# A minibinder for DNA polymerase IV, mutation by mutation

The target is the UmuC domain of DNA polymerase IV from Pelotomaculum thermopropionicum.

Target sequence: ILLADMNSFYASVHQAMEPRLKGKPVIVGGDPARRHGIVLAASVEAKACGVKTGMTVREAAALCPQGIFLKPRHSHYINFSARIIRIMKDFSPLVEPFSIDEAFMDVSGCGLLFGSSLEIAVKLKARIKNEVGVLCSVGVGPNKLLAKMAAGMQKPDGLTLLDFPDVPVKIWPLPVRELFGVG

Starting binder sequence: SHLENLSPEEKEFLAEFQEVARAYVRSLDVGIDRFIAYLKKNGLATEKEIEHYRKLHVSIVKKFIDHVAANDKDGFPLTPDEEDLLTILMVLR

A model of the two together, with the target as the first chain:
């Protein structure tokens, strides 16, 4: 099982659509004029300033005064997500969107064992980057839970394999908040 | 709607678009329940305010469904209150 997790998706979509935004701190969130808007997503550059999803736009502006603040364009995000699902279905018919920026793919019926799964993951990451213009972290595991946990371990642009023997070594030392299903 | 005479590639993309839109709606349904539970637990909203949020959620979902059905690339207009709620729900997922 692979889980592809699009990195800073909403901000990355804007950067892909408008190349002038590449390399710049992009913050997607509620209307700044309402003063209580919430940050939905922050580009890598904005995260380097300390901007986080869930903080107020006011807080984000204080941390990143040079940030480019954009309103969400949800129809565009759905469109980009669908383009990514289309690419994934070129590798396997067993693709399951989990959210707008995450999808599972079962590759066990597509060839060799985990070695083939890692080759598919590398090809998938390259196709998404080159054809859609966004980065993703890919987790590879024997089930959805481990694949999703693996995808969260190296961000951005990560590729992580977890197998059952890896759980005591790689998972138990992690902070609780990094575990799947813990906020 | 421009659904007739779609190429096989266009039909497949429409199917993927609808699949993602359904996943998005499901995440909103979970999000509103979590948001309402949070408001009730913390005494942050009256029943009238909670009813208002549920109506906003229904309006947002309907606009998504209508947008998908029309295959409209231009998006769907949300009121400021709907945009604020949608942002909250997407953060909570």
């Amino acid at each position: 099982i692979l889980l592809a997790d699009m990195n800073s998706f909403y901000a990355s979509v804007h950067q892909a659509m408008e190349p002038r935004l590449k390399g710049k701190p992009v913050i997607v969130g509620g209307d700044p004029a309402r003063r209580h808007g919430i940050v939905l997503a922050a580009s890598v550059e904005a995260k380097a300033c300390g901007v986080k999803t869930g903080m107020t736009v006011r807080e984000a502006a204080a941390l990143c005064p040079q940030g480019i603040f954009l309103k969400p364009r949800h129809s565009h995000y759905i469109n980009f997500s669908a383009r990514i699902i289309r690419i994934m279905k070129d590798f396997s018919p067993l693709v399951e969107p989990f959210s707008i920026d995450e999808a599972f793919m079962d590759v066990s019926g597509c060839g060799l064992l985990f070695g083939s799964s890692l080759e598919i993951a590398v090809k998938l990451k390259a196709r998404i980057k080159n054809e859609v213009g966004v980065l993703c972290s890919v987790g590879v595991g024997p089930n959805k839970l481990l694949a999703k946990m693996a995808a969260g371990m190296q961000k951005p642009d990560g590729l992580t394999l977890l197998d059952f023997p890896d759980v005591p070594v790689k998972i138990w030392p992690l902070p609780v908040r990094e575990l799947f299903g813990v906020g | 709607s421009h659904l007739e005479n779609l190429s096989p590639e266009e039909k497949e993309f429409l199917a993927e678009f609808q699949e993602v839109a359904r996943a998005y709606v499901r995440s909103l349904d979970v999000g509103i329940d979590r948001f309402i539970a949070y408001l009730k637990k913390n005494g942050l909203a009256t029943e009238k305010e909670i009813e208002h949020y549920r109506k906003l959620h229904v309006s947002i979902v309907k606009k998504f469904i209508d947008h998908v059905a029309a295959n409209d690339k231009d998006g769907f207009p949300l009121t400021p209150d709907e945009e604020d709620l949608l942002t909250i729900l997407m953060v909570l997922r």

Every structure and effect described here is a computed prediction, not a measurement.

## 1. p.His52Arg

Following p.His52Arg, predicted binding to the target is essentially unaltered. His52, in the binder's second helix, has no lasting target contact. The arginine variant cannot be placed reliably, so its contacts offer no explanation. The starting design stays.

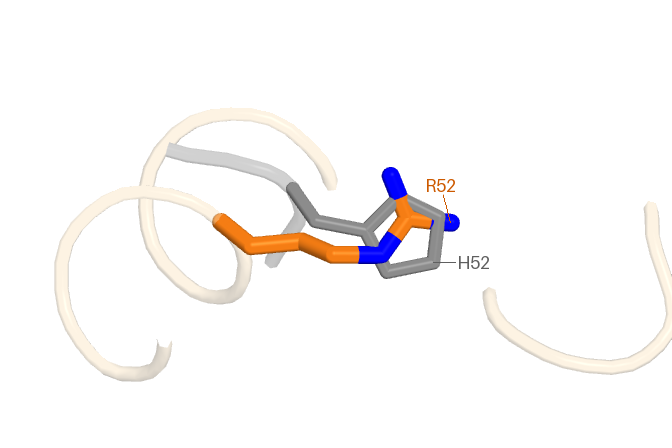
Close-up of p.His52Arg, with the old side chain gray and the new one orange; target residues, blue in other close-ups, are too distant to appear. The close-ups each come from a single predicted structure, whose polar contacts are dashed; a bond that most other predictions lack is treated as absent in the text.

## 2. p.Val20Asn

Against the target, the p.Val20Asn form is predicted to perform worse than the starting design. Val20, in the binder's first helix, nestles among target Ile78, Ser81, Ala82 and Pro97. The mutant's position is uncertain, but a polar amide plausibly suits this largely nonpolar patch poorly. Valine stays.

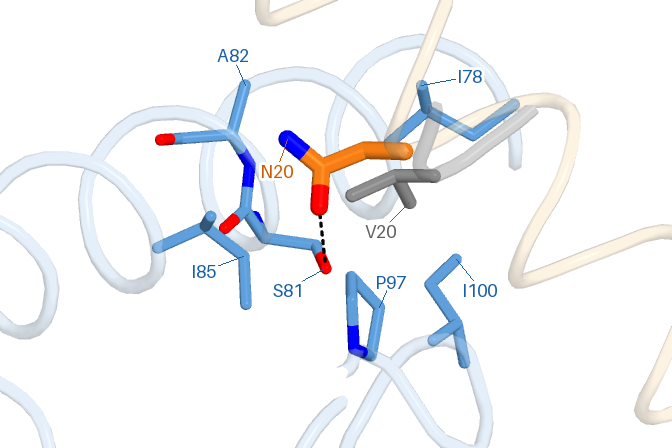
Binder p.Val20Asn with target Ile78, Ser81, Ala82 and Pro97.

## 3. p.Phe17Ala

The first-helix mutation p.Phe17Ala strengthens predicted binding and is kept. Phe17 lies against target Ile78, Asn79 and Ala82, whereas alanine only grazes Ile78 and Ala82. Binder Phe13 picks up target Asn79, while binder Tyr24 and Val91 lose target Ile78 and Leu40, respectively. Less contact can evidently be better; perhaps the bulky ring keeps the helix from settling.

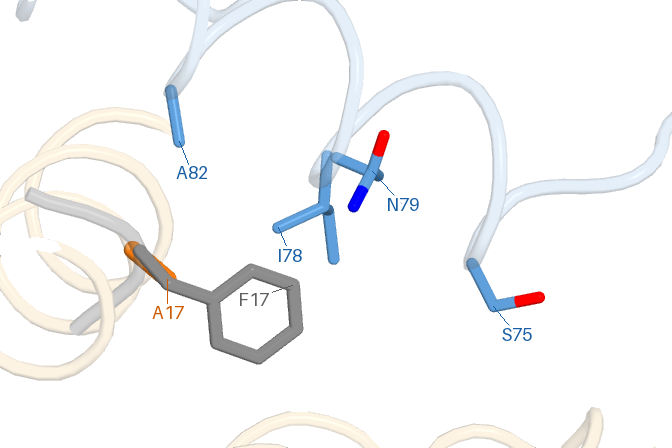
Binder p.Phe17Ala beside target Ser75, Ile78, Asn79 and Ala82.

## 4. p.Gly75Glu

Following p.Gly75Glu, predicted binding is enhanced, and the mutation is carried forward. This binder loop glycine only brushes target Ser75. Glutamate rests against target Arg73, forms a salt bridge with it, and hydrogen-bonds to the target's His74 and Ser75 backbone and to the Ser75 side chain. A carboxylate suits this cluster of positive charge and hydrogen-bond donors, apparently outweighing the loss of contacts from binder Pro80 and Asp81 to target Arg34.

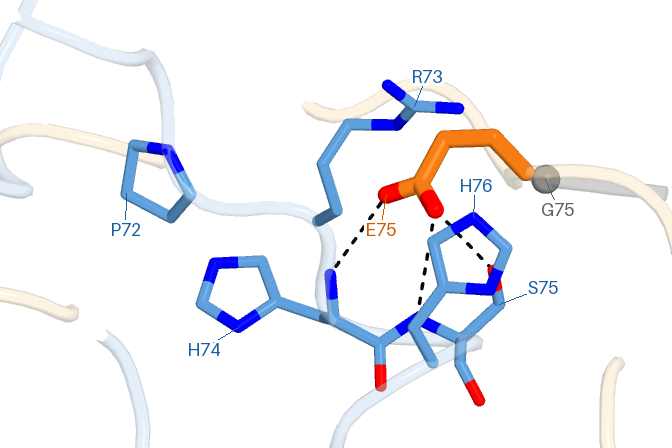
Binder p.Gly75Glu with target Arg73, His74 and Ser75.

## 5. p.Val91Gln and p.Arg93His

The form carrying p.Val91Gln and p.Arg93His is predicted to bind worse than the best design so far. In the binder's third helix, position 91 trades contact with target Gly54 for Ile38. At the binder's end, Arg93 has salt bridges to target Asp101 and Glu102, while the mostly neutral histidine merely skims target Ser99 and Glu102. Lost charge pairing or the polar glutamine could be responsible. Neither mutation is kept.

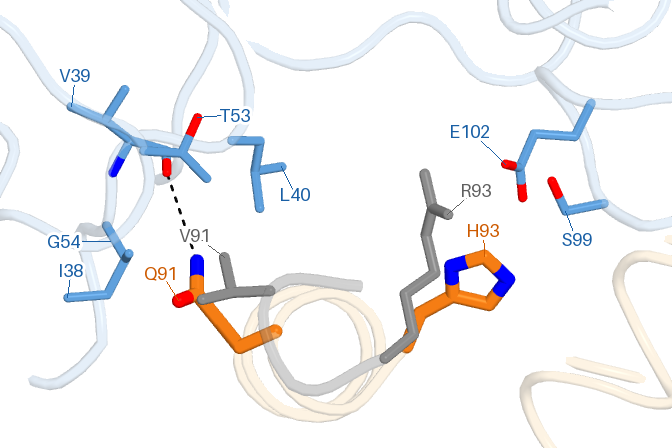
Binder p.Val91Gln and p.Arg93His with target Ile38, Gly54, Ser99 and Glu102.

## 6. p.Ala23Leu

The first-helix mutation p.Ala23Leu weakens modelled binding and is dropped. Alanine fits against target Pro97 and Phe98; leucine retains only Pro97. The salt bridge from binder Glu19 to target Lys89 and the hydrogen bond from binder Tyr24 to target Tyr10 also disappear, suggesting that the larger side chain displaces the helix.

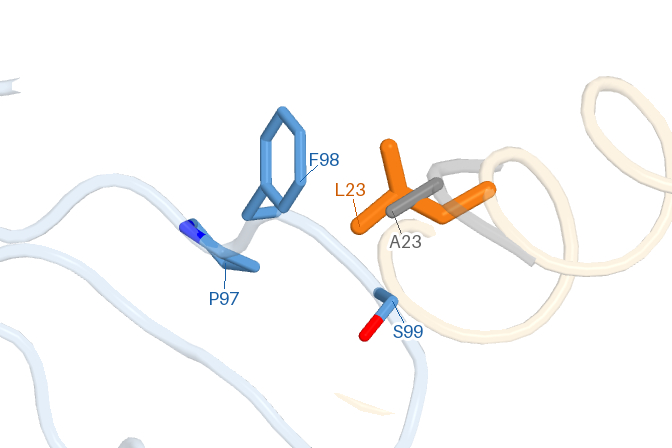
Binder p.Ala23Leu beside target Pro97, Phe98 and Ser99.

## 7. p.Val20Leu

Following p.Val20Leu, predicted binding is greatly reduced, so valine stays. In this comparison valine contacts target Ser81, and leucine also reaches Ala82 and Pro97. However, binder Phe13, Ala23 and Tyr24 lose their respective contacts with target Arg86, Pro97 and Tyr10. Leucine is hydrophobic too, so its extra length or different branching is the likely problem.

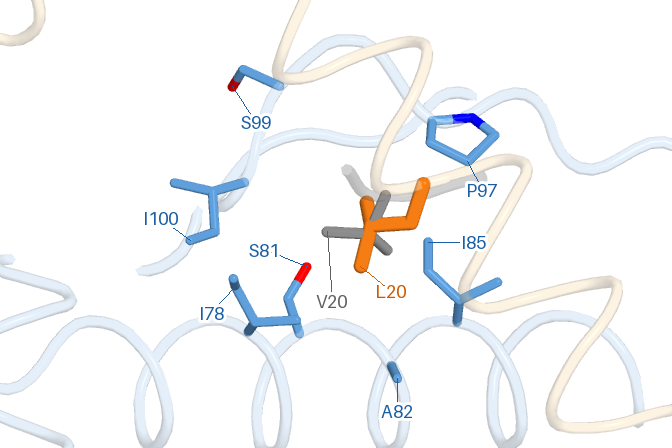
Binder p.Val20Leu with target Ser81, Ala82 and Pro97.

## 8. p.Phe76Ile

Against the target, the p.Phe76Ile form is predicted to outperform the best design so far, and replaces it. Phe76, in a binder loop, touches target His74 and Ser75; isoleucine keeps only His74, and binder Phe13 loses target Arg86. The smaller side chain remains hydrophobic, but these contacts do not explain the gain.

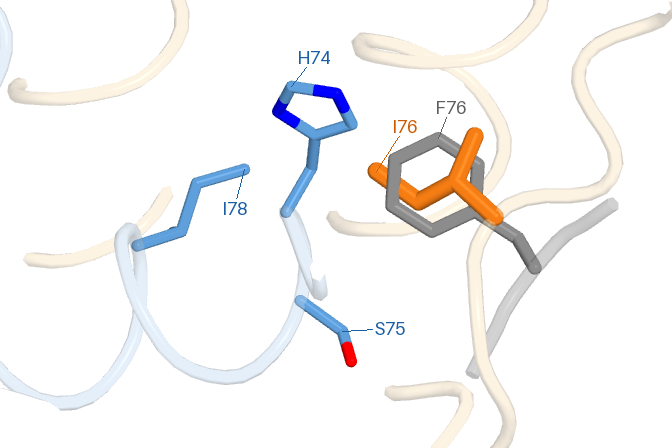
Binder p.Phe76Ile near target His74, Ser75 and Ile78.

## 9. p.Glu16Ile and p.Tyr24Phe

The first-helix pair p.Glu16Ile and p.Tyr24Phe strengthens predicted binding, and both are kept. Glu16 lies along target Ile85, Arg86 and Lys89, with a salt bridge to Arg86. Isoleucine gives up the bridge, retains those neighbors and adds target Ala82. Without the tyrosine hydroxyl, binder Phe24 loses the hydrogen bond to target Tyr10 but still meets Ile100. Nonpolar packing, including against the carbon stems of arginine and lysine, may repay the lost polar bonds, though neither mutation can be credited alone.

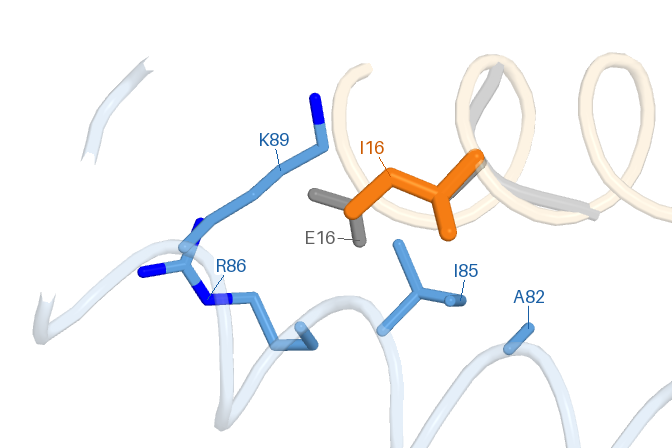
Binder p.Glu16Ile with target Ala82, Ile85, Arg86 and Lys89.

## 10. p.Val20Met, p.Phe64Tyr and p.Asp74Lys

Following p.Val20Met, p.Phe64Tyr and p.Asp74Lys, computed binding is reduced, and all are discarded. Methionine adds target Ala82 and Ile85 but loses Ile100. Binder Tyr64, in the second helix, meets target His74 and Ile78 as phenylalanine does, while binder loop position 74 loses its faint touch on target Ser75. Crowding at binder position 20 would agree with step 7, but is not isolated here.

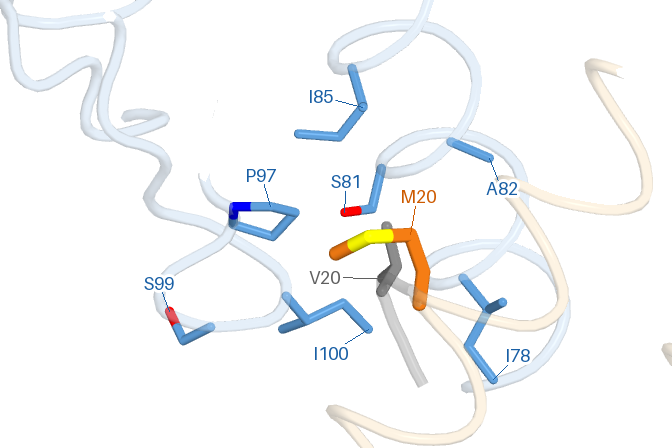
Binder p.Val20Met with target Ser81, Ala82, Ile85, Pro97 and Ile100.

## 11. p.Thr46Ser

The binder loop mutation p.Thr46Ser leaves predicted binding about as it is. Neither side chain engages the target consistently, which probably explains why removing a methyl group matters little. Threonine stays.

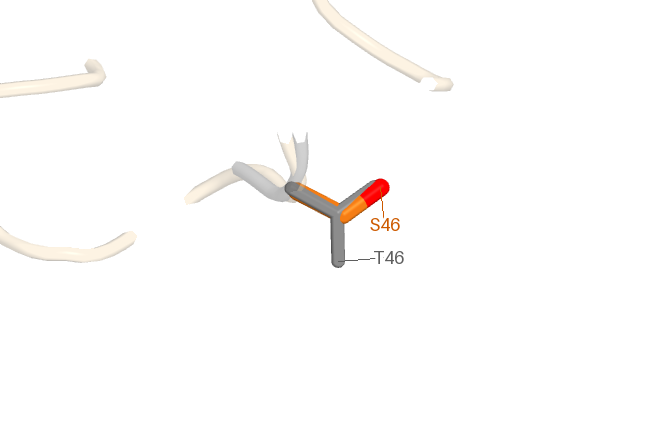
Binder p.Thr46Ser, with no target residue near enough to draw.

## 12. p.Val20Asn and p.Met90Leu

Following p.Val20Asn and p.Met90Leu, predicted binding falls sharply, and neither is kept. Asparagine hydrogen-bonds to target Ser81 but forfeits valine's packing with Ser81, Pro97 and Ile100. In the binder's third helix, leucine preserves methionine's contacts with target Tyr10 and Leu40. Step 2 makes asparagine the likelier cause, since a hydrogen bond may not repay stripping water from an amide, although leucine could contribute.

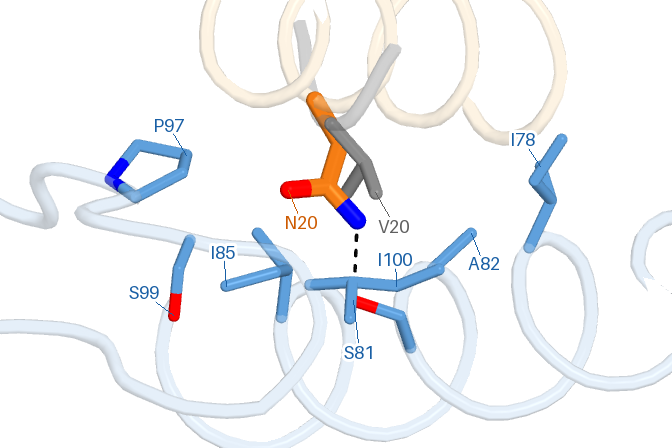
Binder p.Val20Asn among target Ile78, Ser81, Pro97 and Ile100.

## 13. p.Glu83Tyr

Against the target, the p.Glu83Tyr form is predicted to perform on a par with the best design so far. Both side chains reach target Pro72 from the binder's third helix, but tyrosine lacks glutamate's hydrogen bond to target His74. That bond appears dispensable, and the ring brings no evident advantage. Glutamate stays.

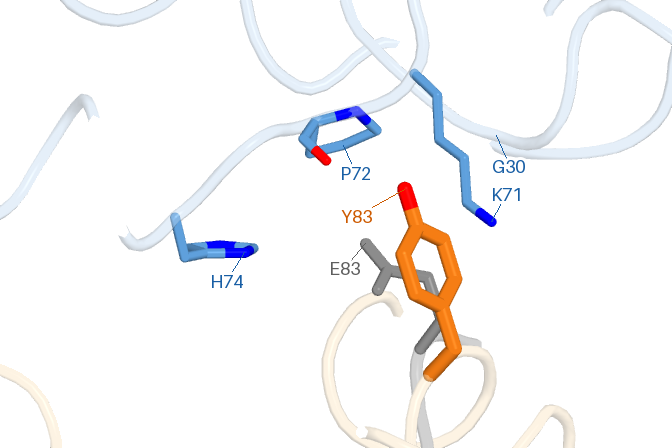
Binder p.Glu83Tyr near target Gly30, Lys71, Pro72 and His74.

## 14. p.Ile16Trp

The first-helix mutation p.Ile16Trp weakens predicted binding and is dropped. Tryptophan keeps isoleucine's contacts with target Ile85 and Lys89 but loses Ala82 and Arg86. Salt bridges from binder Glu12 and Glu19 to target Arg86 and Lys89 also vanish. The broad, rigid ring probably fits this surface less well than a compact branched chain.

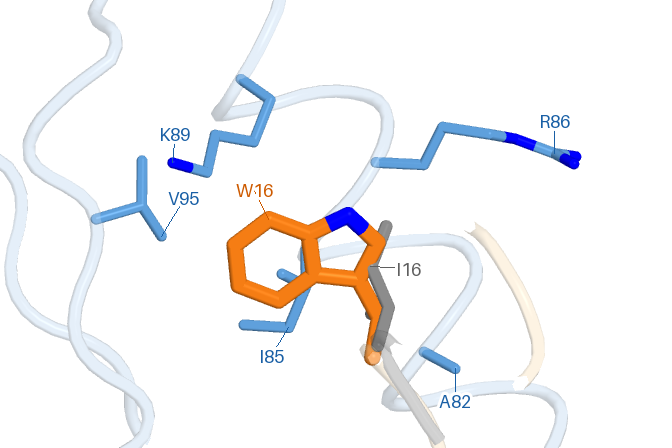
Binder p.Ile16Trp with target Ala82, Ile85, Arg86 and Lys89.

## 15. p.Glu12Lys, p.Met90Ser and p.Arg93Ser

Following p.Glu12Lys, p.Met90Ser and p.Arg93Ser, modelled binding is enhanced, and all are carried forward. Binder positions 12, in the first helix, and 93, at the chain's end, lose their respective salt bridges to target Arg86 and Asp101 and make no lasting contact. Binder Ser90 only grazes target Leu40, where methionine rests against Tyr10 and Leu40.

Meanwhile, binder Phe13, Val20 and Phe24 gain contacts with target Arg86, Ile78 and His74, respectively. The first helix may be seating better, but the benefit cannot be assigned to one mutation.

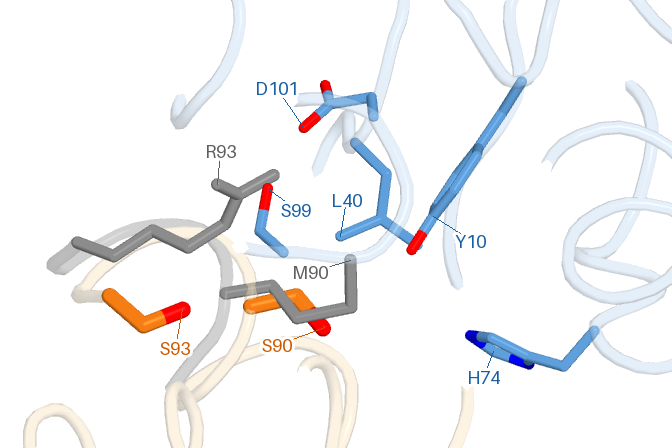
Binder p.Met90Ser and p.Arg93Ser with target Tyr10, Leu40 and Asp101.

## 16. p.Val20Phe and p.Ala23Val

The form carrying p.Val20Phe and p.Ala23Val is predicted to bind far worse than the best design so far, and is discarded. Phenylalanine keeps target Ser81 and Ile100 and gains Ser99, but loses Ile78 and Ala82. Binder Val23 scarcely meets target Pro97, Phe98 and Ser99, where alanine sits snugly. Added bulk may prop the first helix away, consistent with steps 6 and 7, though each mutation's share is unknown.

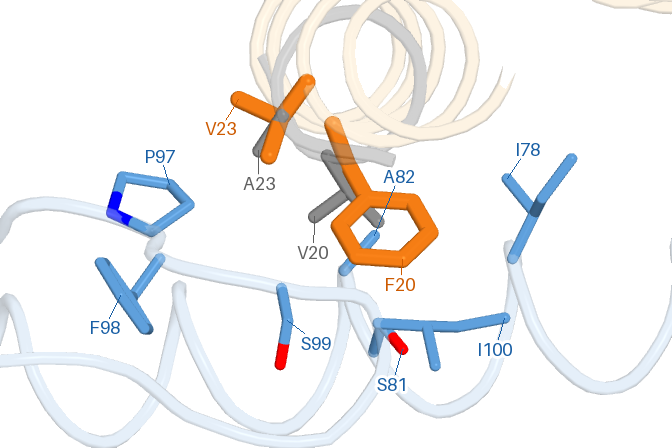
Binder p.Val20Phe and p.Ala23Val with target Ser81, Pro97, Phe98, Ser99 and Ile100.

## 17. p.Thr87Ile

The third-helix mutation p.Thr87Ile leaves predicted binding essentially unchanged. Isoleucine retains threonine's contacts with target Ile38 and Leu40 and adds Pro72. This nonpolar patch seems to accept either branched side chain, and threonine stays.

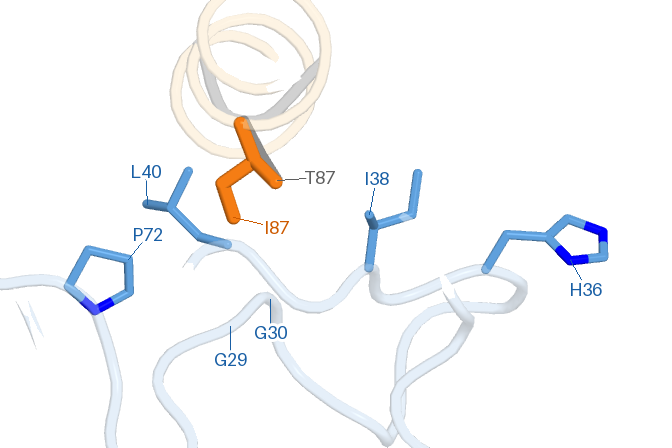
Binder p.Thr87Ile beside target Ile38, Leu40 and Pro72.

## What the predictions favor

The best design overall comes from step 15 and carries p.Glu12Lys, p.Glu16Ile, p.Phe17Ala, p.Tyr24Phe, p.Gly75Glu, p.Phe76Ile, p.Met90Ser and p.Arg93Ser. Its interface is confidently modelled, and its predicted binding is far better than the starting design's.

Final binder sequence: SHLENLSPEEKKFLAIAQEVARAFVRSLDVGIDRFIAYLKKNGLATEKEIEHYRKLHVSIVKKFIDHVAANDKDEIPLTPDEEDLLTILSVLS

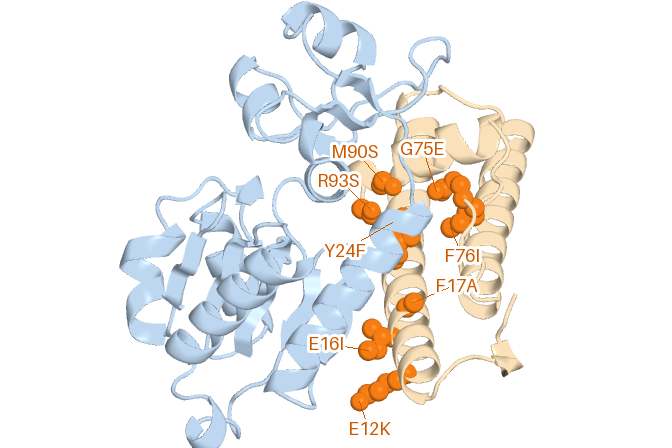
The final complex, with the target pale blue, the binder pale orange and side chains that differ from the start as orange spheres.

The predictions favor a closely fitted, nonpolar first helix against the target's Ile78 to Lys89 helix and Pro97 to Ile100 segment. Binder Phe13 and Phe24 flank a compact set of side chains: isoleucine at 16, valine at 20 and alanine at 17 and 23. Binder Phe64 and Val68 add hydrophobic cover for target Ile78, while Leu86, Thr87, Ile88 and Val91 of the binder extend the interface over target His74, His36, Ile38 and Leu40.

Around this core, the predictions favor glutamate at binder position 75, facing target Arg73 and the adjoining backbone, and isoleucine over phenylalanine at binder position 76. Binder Glu19 pairs with target Lys89, and binder Asp81 and Asp84 with target Arg34, although no step tests these acids directly.

The changes to avoid are a polar or larger side chain at binder position 20, extra bulk at 23, and large rings at 16 or 17. On this target, the predictions reward a compact fit along the first helix over bigger side chains.